Researcher: The target is the bacterial CRISPR protein Csm2: MNQSGKKEYYSSGGRGGHGYKQGSGMGAQDREDSWSRRRGEELKDLSKIDAAKIVEISDDVGKRLKEADLKINQIRRFLDEVRQIESDLKRGRFNPDRIILLRPKLAYAVGRQPKVKDLMNVLDPALQSGAKSEENFNKLLRLIEGIVAYHRYYGGSN

The starting design is an 88-residue minibinder: SEEEIKEEFEEPMEKAKEQMFSQYKKIRKKLEKKLERLRKSGGSGGEAVKKVEKRMEKQRELYERTLEEMEEKFEEELEEELEEEEEE

Modelled complex:
Amino acid sequence: MNQSGKKEYYSSGGRGGHGYKQGSGMGAQDREDSWSRRRGEELKDLSKIDAAKIVEISDDVGKRLKEADLKINQIRRFLDEVRQIESDLKRGRFNPDRIILLRPKLAYAVGRQPKVKDLMNVLDPALQSGAKSEENFNKLLRLIEGIVAYHRYYGGSN
Amino acid sequence: SEEEIKEEFEEPMEKAKEQMFSQYKKIRKKLEKKLERLRKSGGSGGEAVKKVEKRMEKQRELYERTLEEMEEKFEEELEEELEEEEEE
Repeated sequence: MNQSGKKEYYSSGGRGGHGYKQGSGMGAQDREDSWSRRRGEELKDLSKIDAAKIVEISDDVGKRLKEADLKINQIRRFLDEVRQIESDLKRGRFNPDRIILLRPKLAYAVGRQPKVKDLMNVLDPALQSGAKSEENFNKLLRLIEGIVAYHRYYGGSN
Repeated sequence: SEEEIKEEFEEPMEKAKEQMFSQYKKIRKKLEKKLERLRKSGGSGGEAVKKVEKRMEKQRELYERTLEEMEEKFEEELEEELEEEEEE
């Protein structure tokens, strides 16, 4: 796949005559024990998570993403997508493949803005688990709604 | 420069396309296995086979539509960035 259309630019862009992009090799790939990876591990099986735990996680994630200066619109994009899926569910048309295909959209957002990486570490396991049942999907929705709400709360302003 | 901006946008998009295709292939493989099992049980041409075939077509349409949405957003973001560069 990578071979189909970007050989010259990919090779040139990665090493080009500018030479100033290489400082992110270790820092960008996250540590194994980061806070966002630990929260993601807790979300691997949403069937085992109750409402109190969802609130706890969304509170912590919202706070940390605000502290990292991740803008609320970065999070709301995914909430809007998930709400469209909820609308279809209420009409009897639940399609978990739409949830799974949010994963590469999230990866694209990280590639554009490395600050989104912690959000991806949290949401990627939750997306996979949320696609397994309608009950899990509802928990995924509440998690993302909570993250948005606490992100705004910790911003302290309009 | 224009060339640097294009590379900065294209690399993440290509990686995202690879991940999207990988997810699509996984979903498709599961459906193909289900179809093979249904055909082995002597149900060729039955309602269960048609249902899986219809789901495979809907999954392909979802993949193609999702890819188009990402490419449209990519082109909008790239054009906006290049316009900002020209105004400088």

Where do they meet?

Modeller: The binder's two helices lie against a mostly helical patch of the target, running from D97 past L101, P104 and Y108 to R112, with R77 nearby. All structures and binding effects here come from computed models of the complex, not from measurements.

Researcher: What does Q19M do, in the binder's first helix?

Modeller: It is predicted to improve binding. Glutamine rests on target P104, while methionine also reaches R103, and the pose shifts. A nonpolar side chain probably suits the proline ring and the hydrocarbon stem of arginine better. This design becomes the parent sequence, on which further mutations are made.

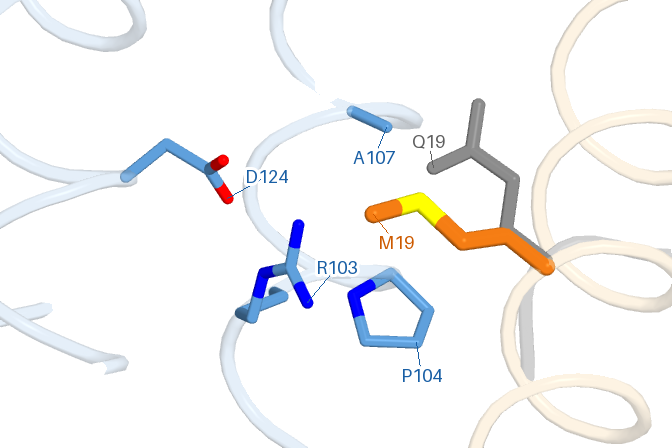
Q19M near target R103, P104 and A107, with the old side chain gray, the new one orange and target residues blue. Only one of the repeated predictions is pictured each time, with dashes for its possible hydrogen bonds; the text counts only contacts that most of the models share.

Researcher: And E77I, in the second helix?

Modeller: The calculation strongly disfavors it. In the parent sequence, binder E77 forms a salt bridge with target R77 and a hydrogen bond to target Y108. Isoleucine can make neither, which may be why no reliable binding pose emerges. E77 stays.

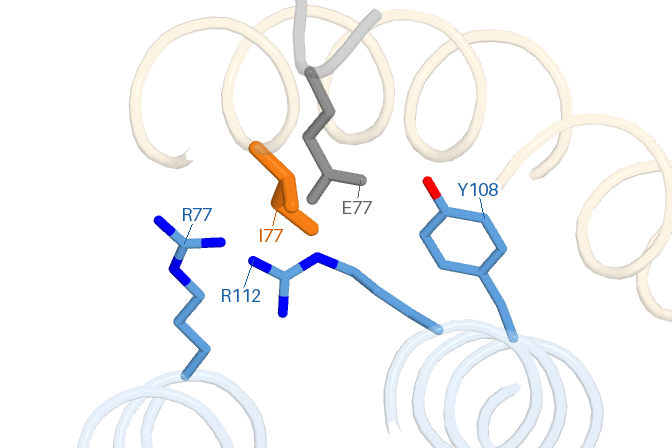
E77I with target R77, Y108 and R112.

Researcher: What about M19F?

Modeller: That design is predicted to bind more tightly. Phenylalanine keeps methionine's contacts with target R103 and P104 and adds A107, so the broad ring seems to cover this patch more fully. F19 enters the parent sequence.

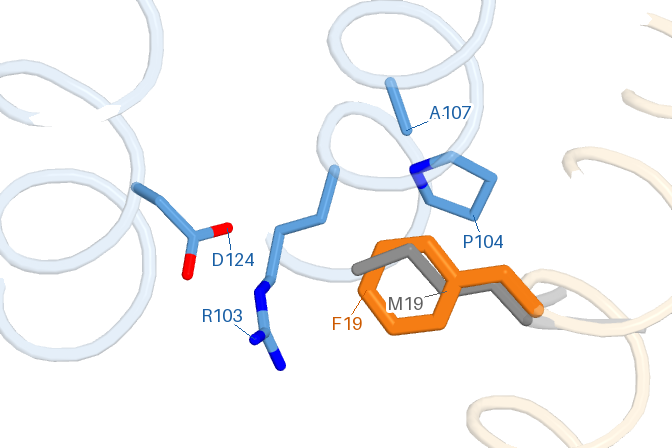
M19F beside target R103, P104 and A107.

Researcher: How do F19M and E77D fare together?

Modeller: They are predicted to diminish binding. Methionine gives up target A107, and the pose shifts. Aspartate, though shorter than glutamate, retains the hydrogen bond to target Y108 and the salt bridge, which in this parent sequence is with R112. Losing the ring could explain the decline, leaving the effect of E77D unclear. Neither is kept.

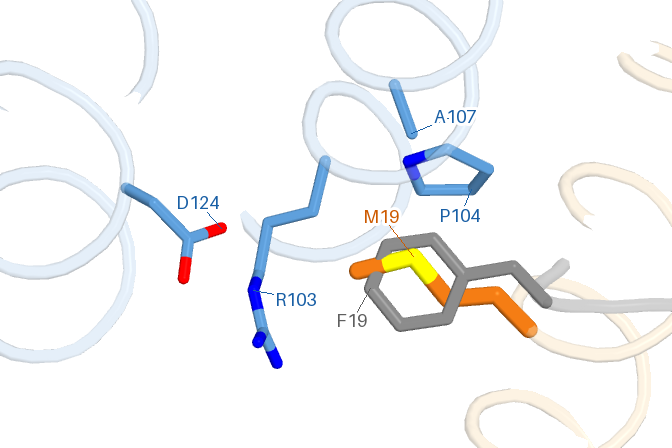
F19M, from the design with E77D, near target R103, P104 and A107.

Researcher: What happens with M70L, in the second helix?

Modeller: Predicted binding is essentially unchanged. Methionine lies against target K105, whereas leucine leans on Y108. One nonpolar contact apparently substitutes for another, and M70 remains.

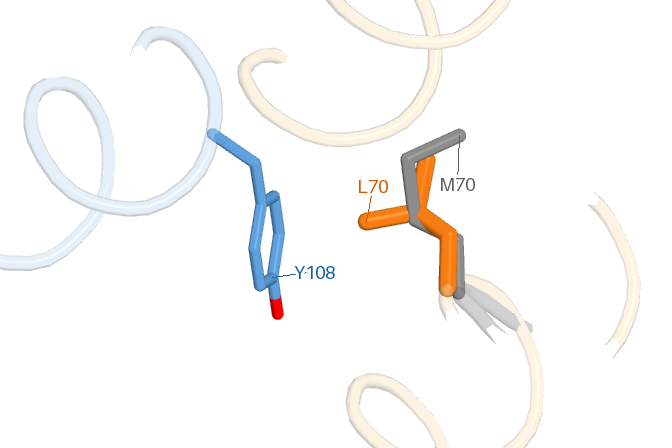
M70L by target Y108, with the old binder overlaid on the new pose.

Researcher: And P12A with F19M, both in the first helix?

Modeller: This design is predicted to bind much more weakly. Binder P12 touches target Y108 and G111, but alanine holds only G111, while methionine again loses A107. Thinner packing at both spots may add up. The parent sequence stands.

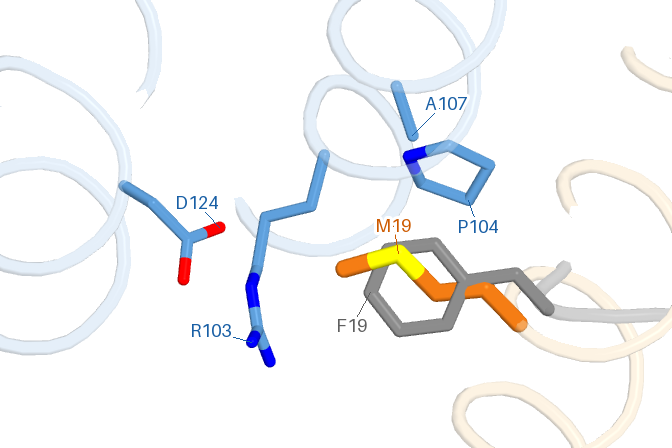
F19M, from the design with P12A, beside target R103, P104 and A107.

Researcher: What comes of I27A and F74N, one in each helix?

Modeller: The pair is favored by the calculation. Binder I27 sits against target D97, I100 and L101, whereas alanine only grazes D97. At binder position 74, asparagine preserves phenylalanine's packing on target Y108 and adds a hydrogen bond to it.

Elsewhere, binder M20 gains target L101, and binder Y63 packs against and hydrogen-bonds to D97. Binder E69 loses its salt bridge with target K105 but also escapes a like charge, target E81, and binder E77 loses its hydrogen bond to Y108. The smaller residue 27 may let the helices settle differently, but neither mutation can be credited alone. Both join the parent sequence.

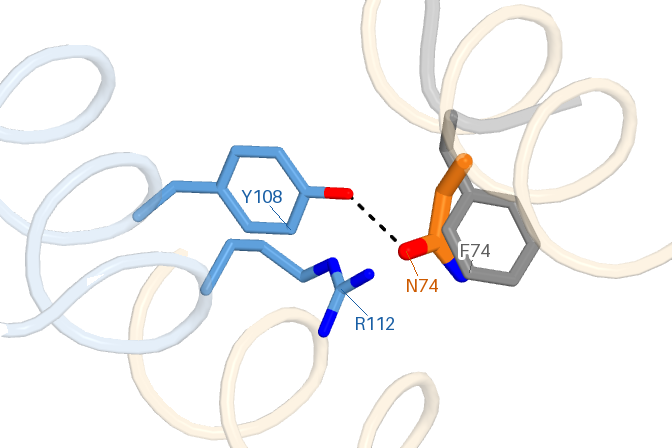
F74N, from the design with I27A, with target Y108 and R112.

Researcher: What about M13V, in the first helix?

Modeller: It is predicted to impair binding. Valine still meets target Y108, as methionine does, but binder Q59 slips off target D97, Y63 loses its hydrogen bond there, and binder M70 leaves target K105. The short, branched side chain may seat the helix differently. M13 is retained.

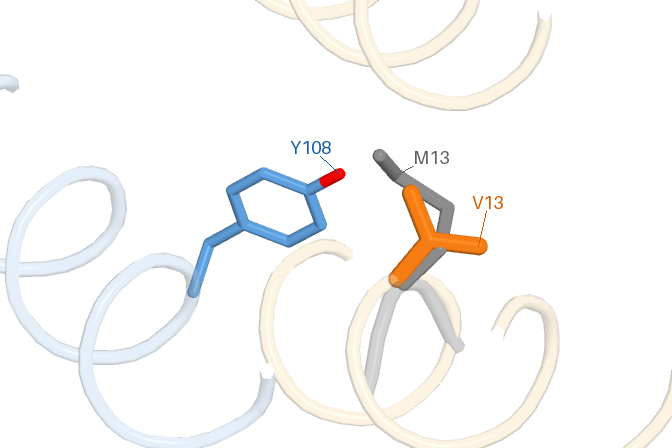
M13V against target Y108, with the old binder overlaid on the new pose.

Researcher: And A27G?

Modeller: Weaker binding is predicted. Alanine's light touch on target D97 disappears, along with the contacts of binder M20 with L101 and binder Y63 with D97. Glycine's flexibility may loosen the helix that supports this region, so A27 stays.

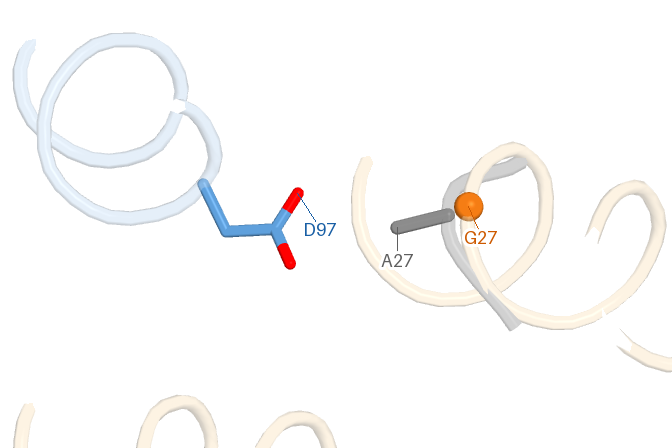
A27G near target D97.

Researcher: How does P12A do alongside E85D?

Modeller: The calculation disfavors the combination. Alanine keeps proline's contacts with target Y108 and G111 this time, and even reaches R112. However, binder Y63 loses its hydrogen bond to target D97, and binder M70 comes off Y108. Neither residue at position 85, near the binder's end, makes lasting contact with the target. That points toward P12A without isolating it, and both are dropped.

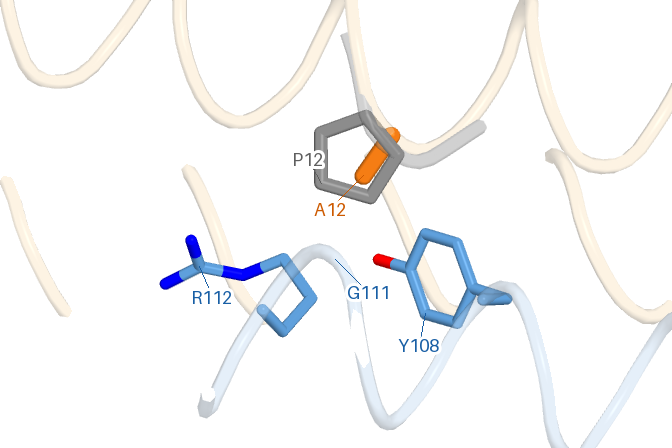
P12A, from the design with E85D, near target Y108, G111 and R112, with the old binder overlaid on the new pose.

Researcher: What about P12I with M70K?

Modeller: They are predicted to impair binding severely. In the parent sequence, binder P12 fits against target Y108 and G111, and binder M70 against K105 and Y108. The new design has no dependable pose, so explanations are tentative: isoleucine might crowd G111, or lysine might repel K105. Neither carries forward.

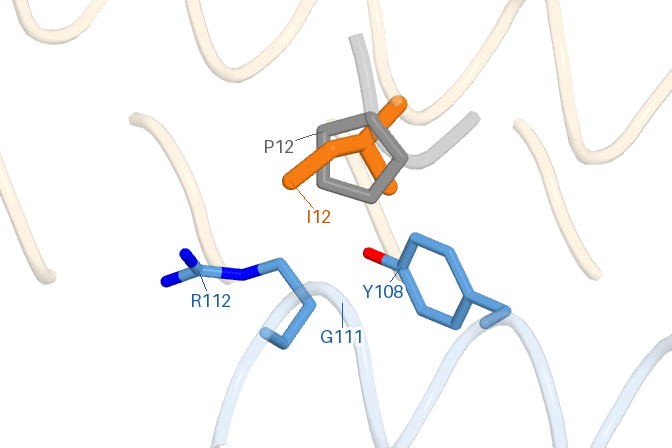
P12I, from the design with M70K, overlaid on the parent sequence's pose near target Y108, G111 and R112.

Researcher: And A16V, in the first helix?

Modeller: That is predicted to diminish binding. Both side chains touch target Y108, but with valine, binder P12 loses Y108 and binder M20 loses L101. The extra bulk plausibly props the helix away from the surface. A16 remains.

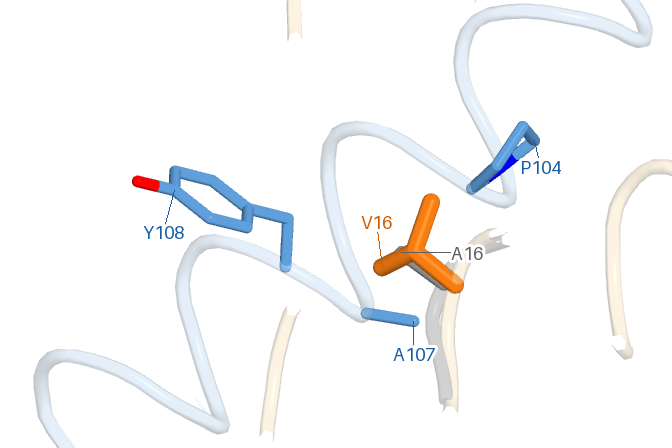
A16V near target P104, A107 and Y108, with the old binder overlaid on the new pose.

Researcher: What do F9Y and E69Q do?

Modeller: The calculation rates them about level with the parent sequence. In the first helix, tyrosine lies against target R112 as phenylalanine does and adds a hydrogen bond, and binder E8 gains a backbone hydrogen bond to R112. In the second, E69 only brushes target K105, and glutamine makes no consistent contact. The contacts don't explain why the new bonds bring no net gain. Neither mutation is adopted.

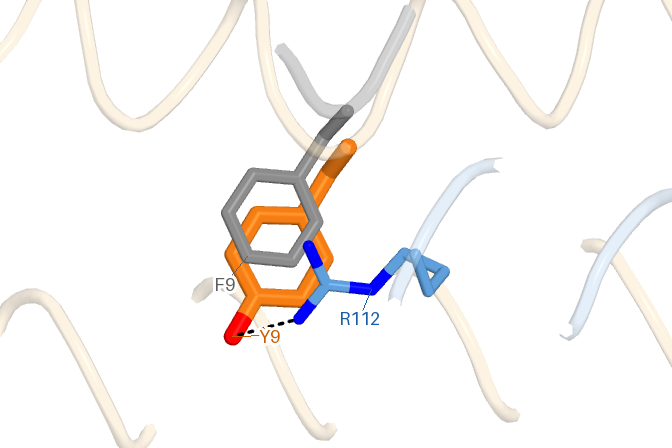
F9Y, from the design with E69Q, beside target R112.

Researcher: And F9A?

Modeller: The design is predicted to bind more weakly. Alanine scarcely reaches target R112, where the ring used to rest. Salt bridges form from binder E69 to target K105 and from binder E77 to target R77, and binder N74 hydrogen-bonds to R112. But binder M20 loses L101, Q59 leaves D97, and Y63 loses its hydrogen bond there. The ring probably helps position the whole binder, and F9 is kept.

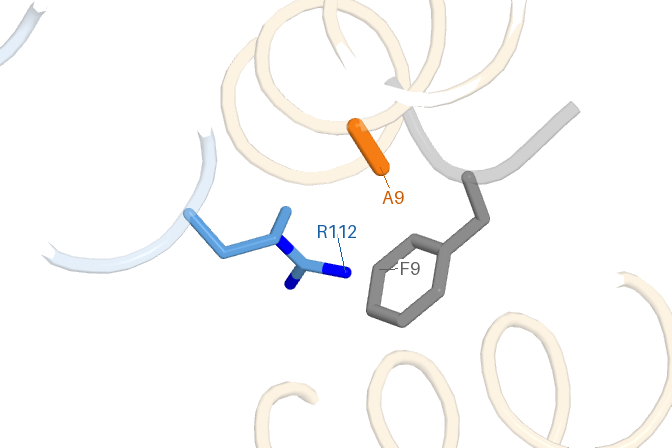
F9A beside target R112.

Researcher: What about E86A?

Modeller: It makes no appreciable difference to predicted binding. Neither glutamate nor alanine engages the target steadily from this end of the second helix, so the parent sequence is unchanged.

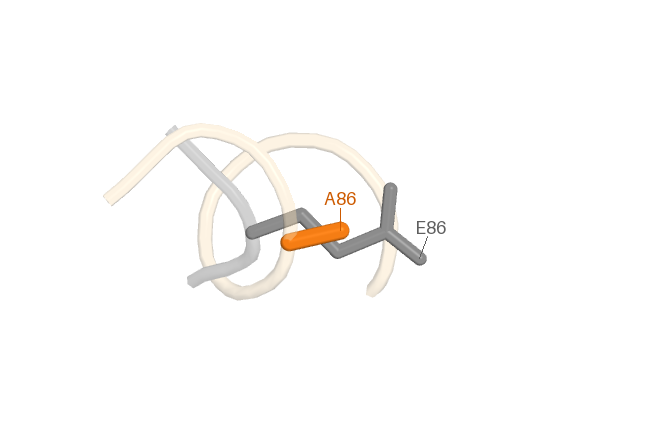
E86A, with no target residue close enough to be drawn.

Researcher: Which design comes out best overall?

Modeller: The one carrying Q19F, I27A and F74N, which is predicted to bind much more tightly than the start, with a confidently modelled interface: SEEEIKEEFEEPMEKAKEFMFSQYKKARKKLEKKLERLRKSGGSGGEAVKKVEKRMEKQRELYERTLEEMEEKNEEELEEELEEEEEE

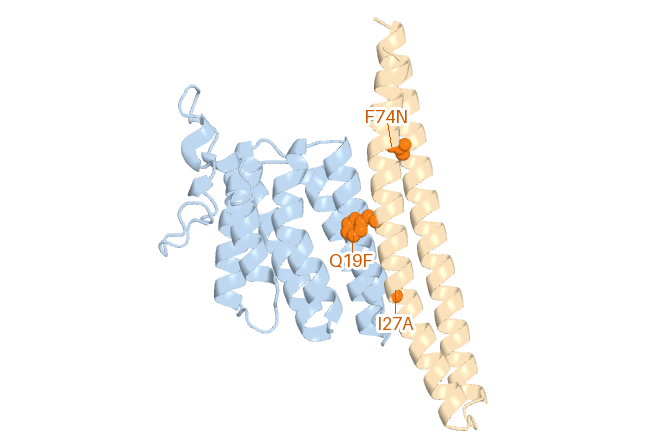
The final complex, with the target pale blue, the binder pale orange and side chains that differ from the start as orange spheres.

Researcher: So what does this target want from a binder?

Modeller: On the binder's first helix, the predictions favor aromatic rings at position 19, over target R103, P104 and A107, and at position 9, against target R112. Around target Y108, they favor the binder's compact P12 and A16 and its long, flexible M13.

On the second helix, they favor an acidic residue at 77, within reach of the target's arginines, and accept methionine or leucine at 70. Binder N74, which hydrogen-bonds to Y108, is favored as a pair with A27. Binder M20 on target L101 and binder Y63 on target D97 also appear to carry the interface, since those contacts often weaken in disfavored designs.

The predictions argue against valine at binder positions 13 and 16, glycine at 27, alanine at 9 and isoleucine at 77. Replacing P12 also looks risky, though it is only tested alongside other mutations.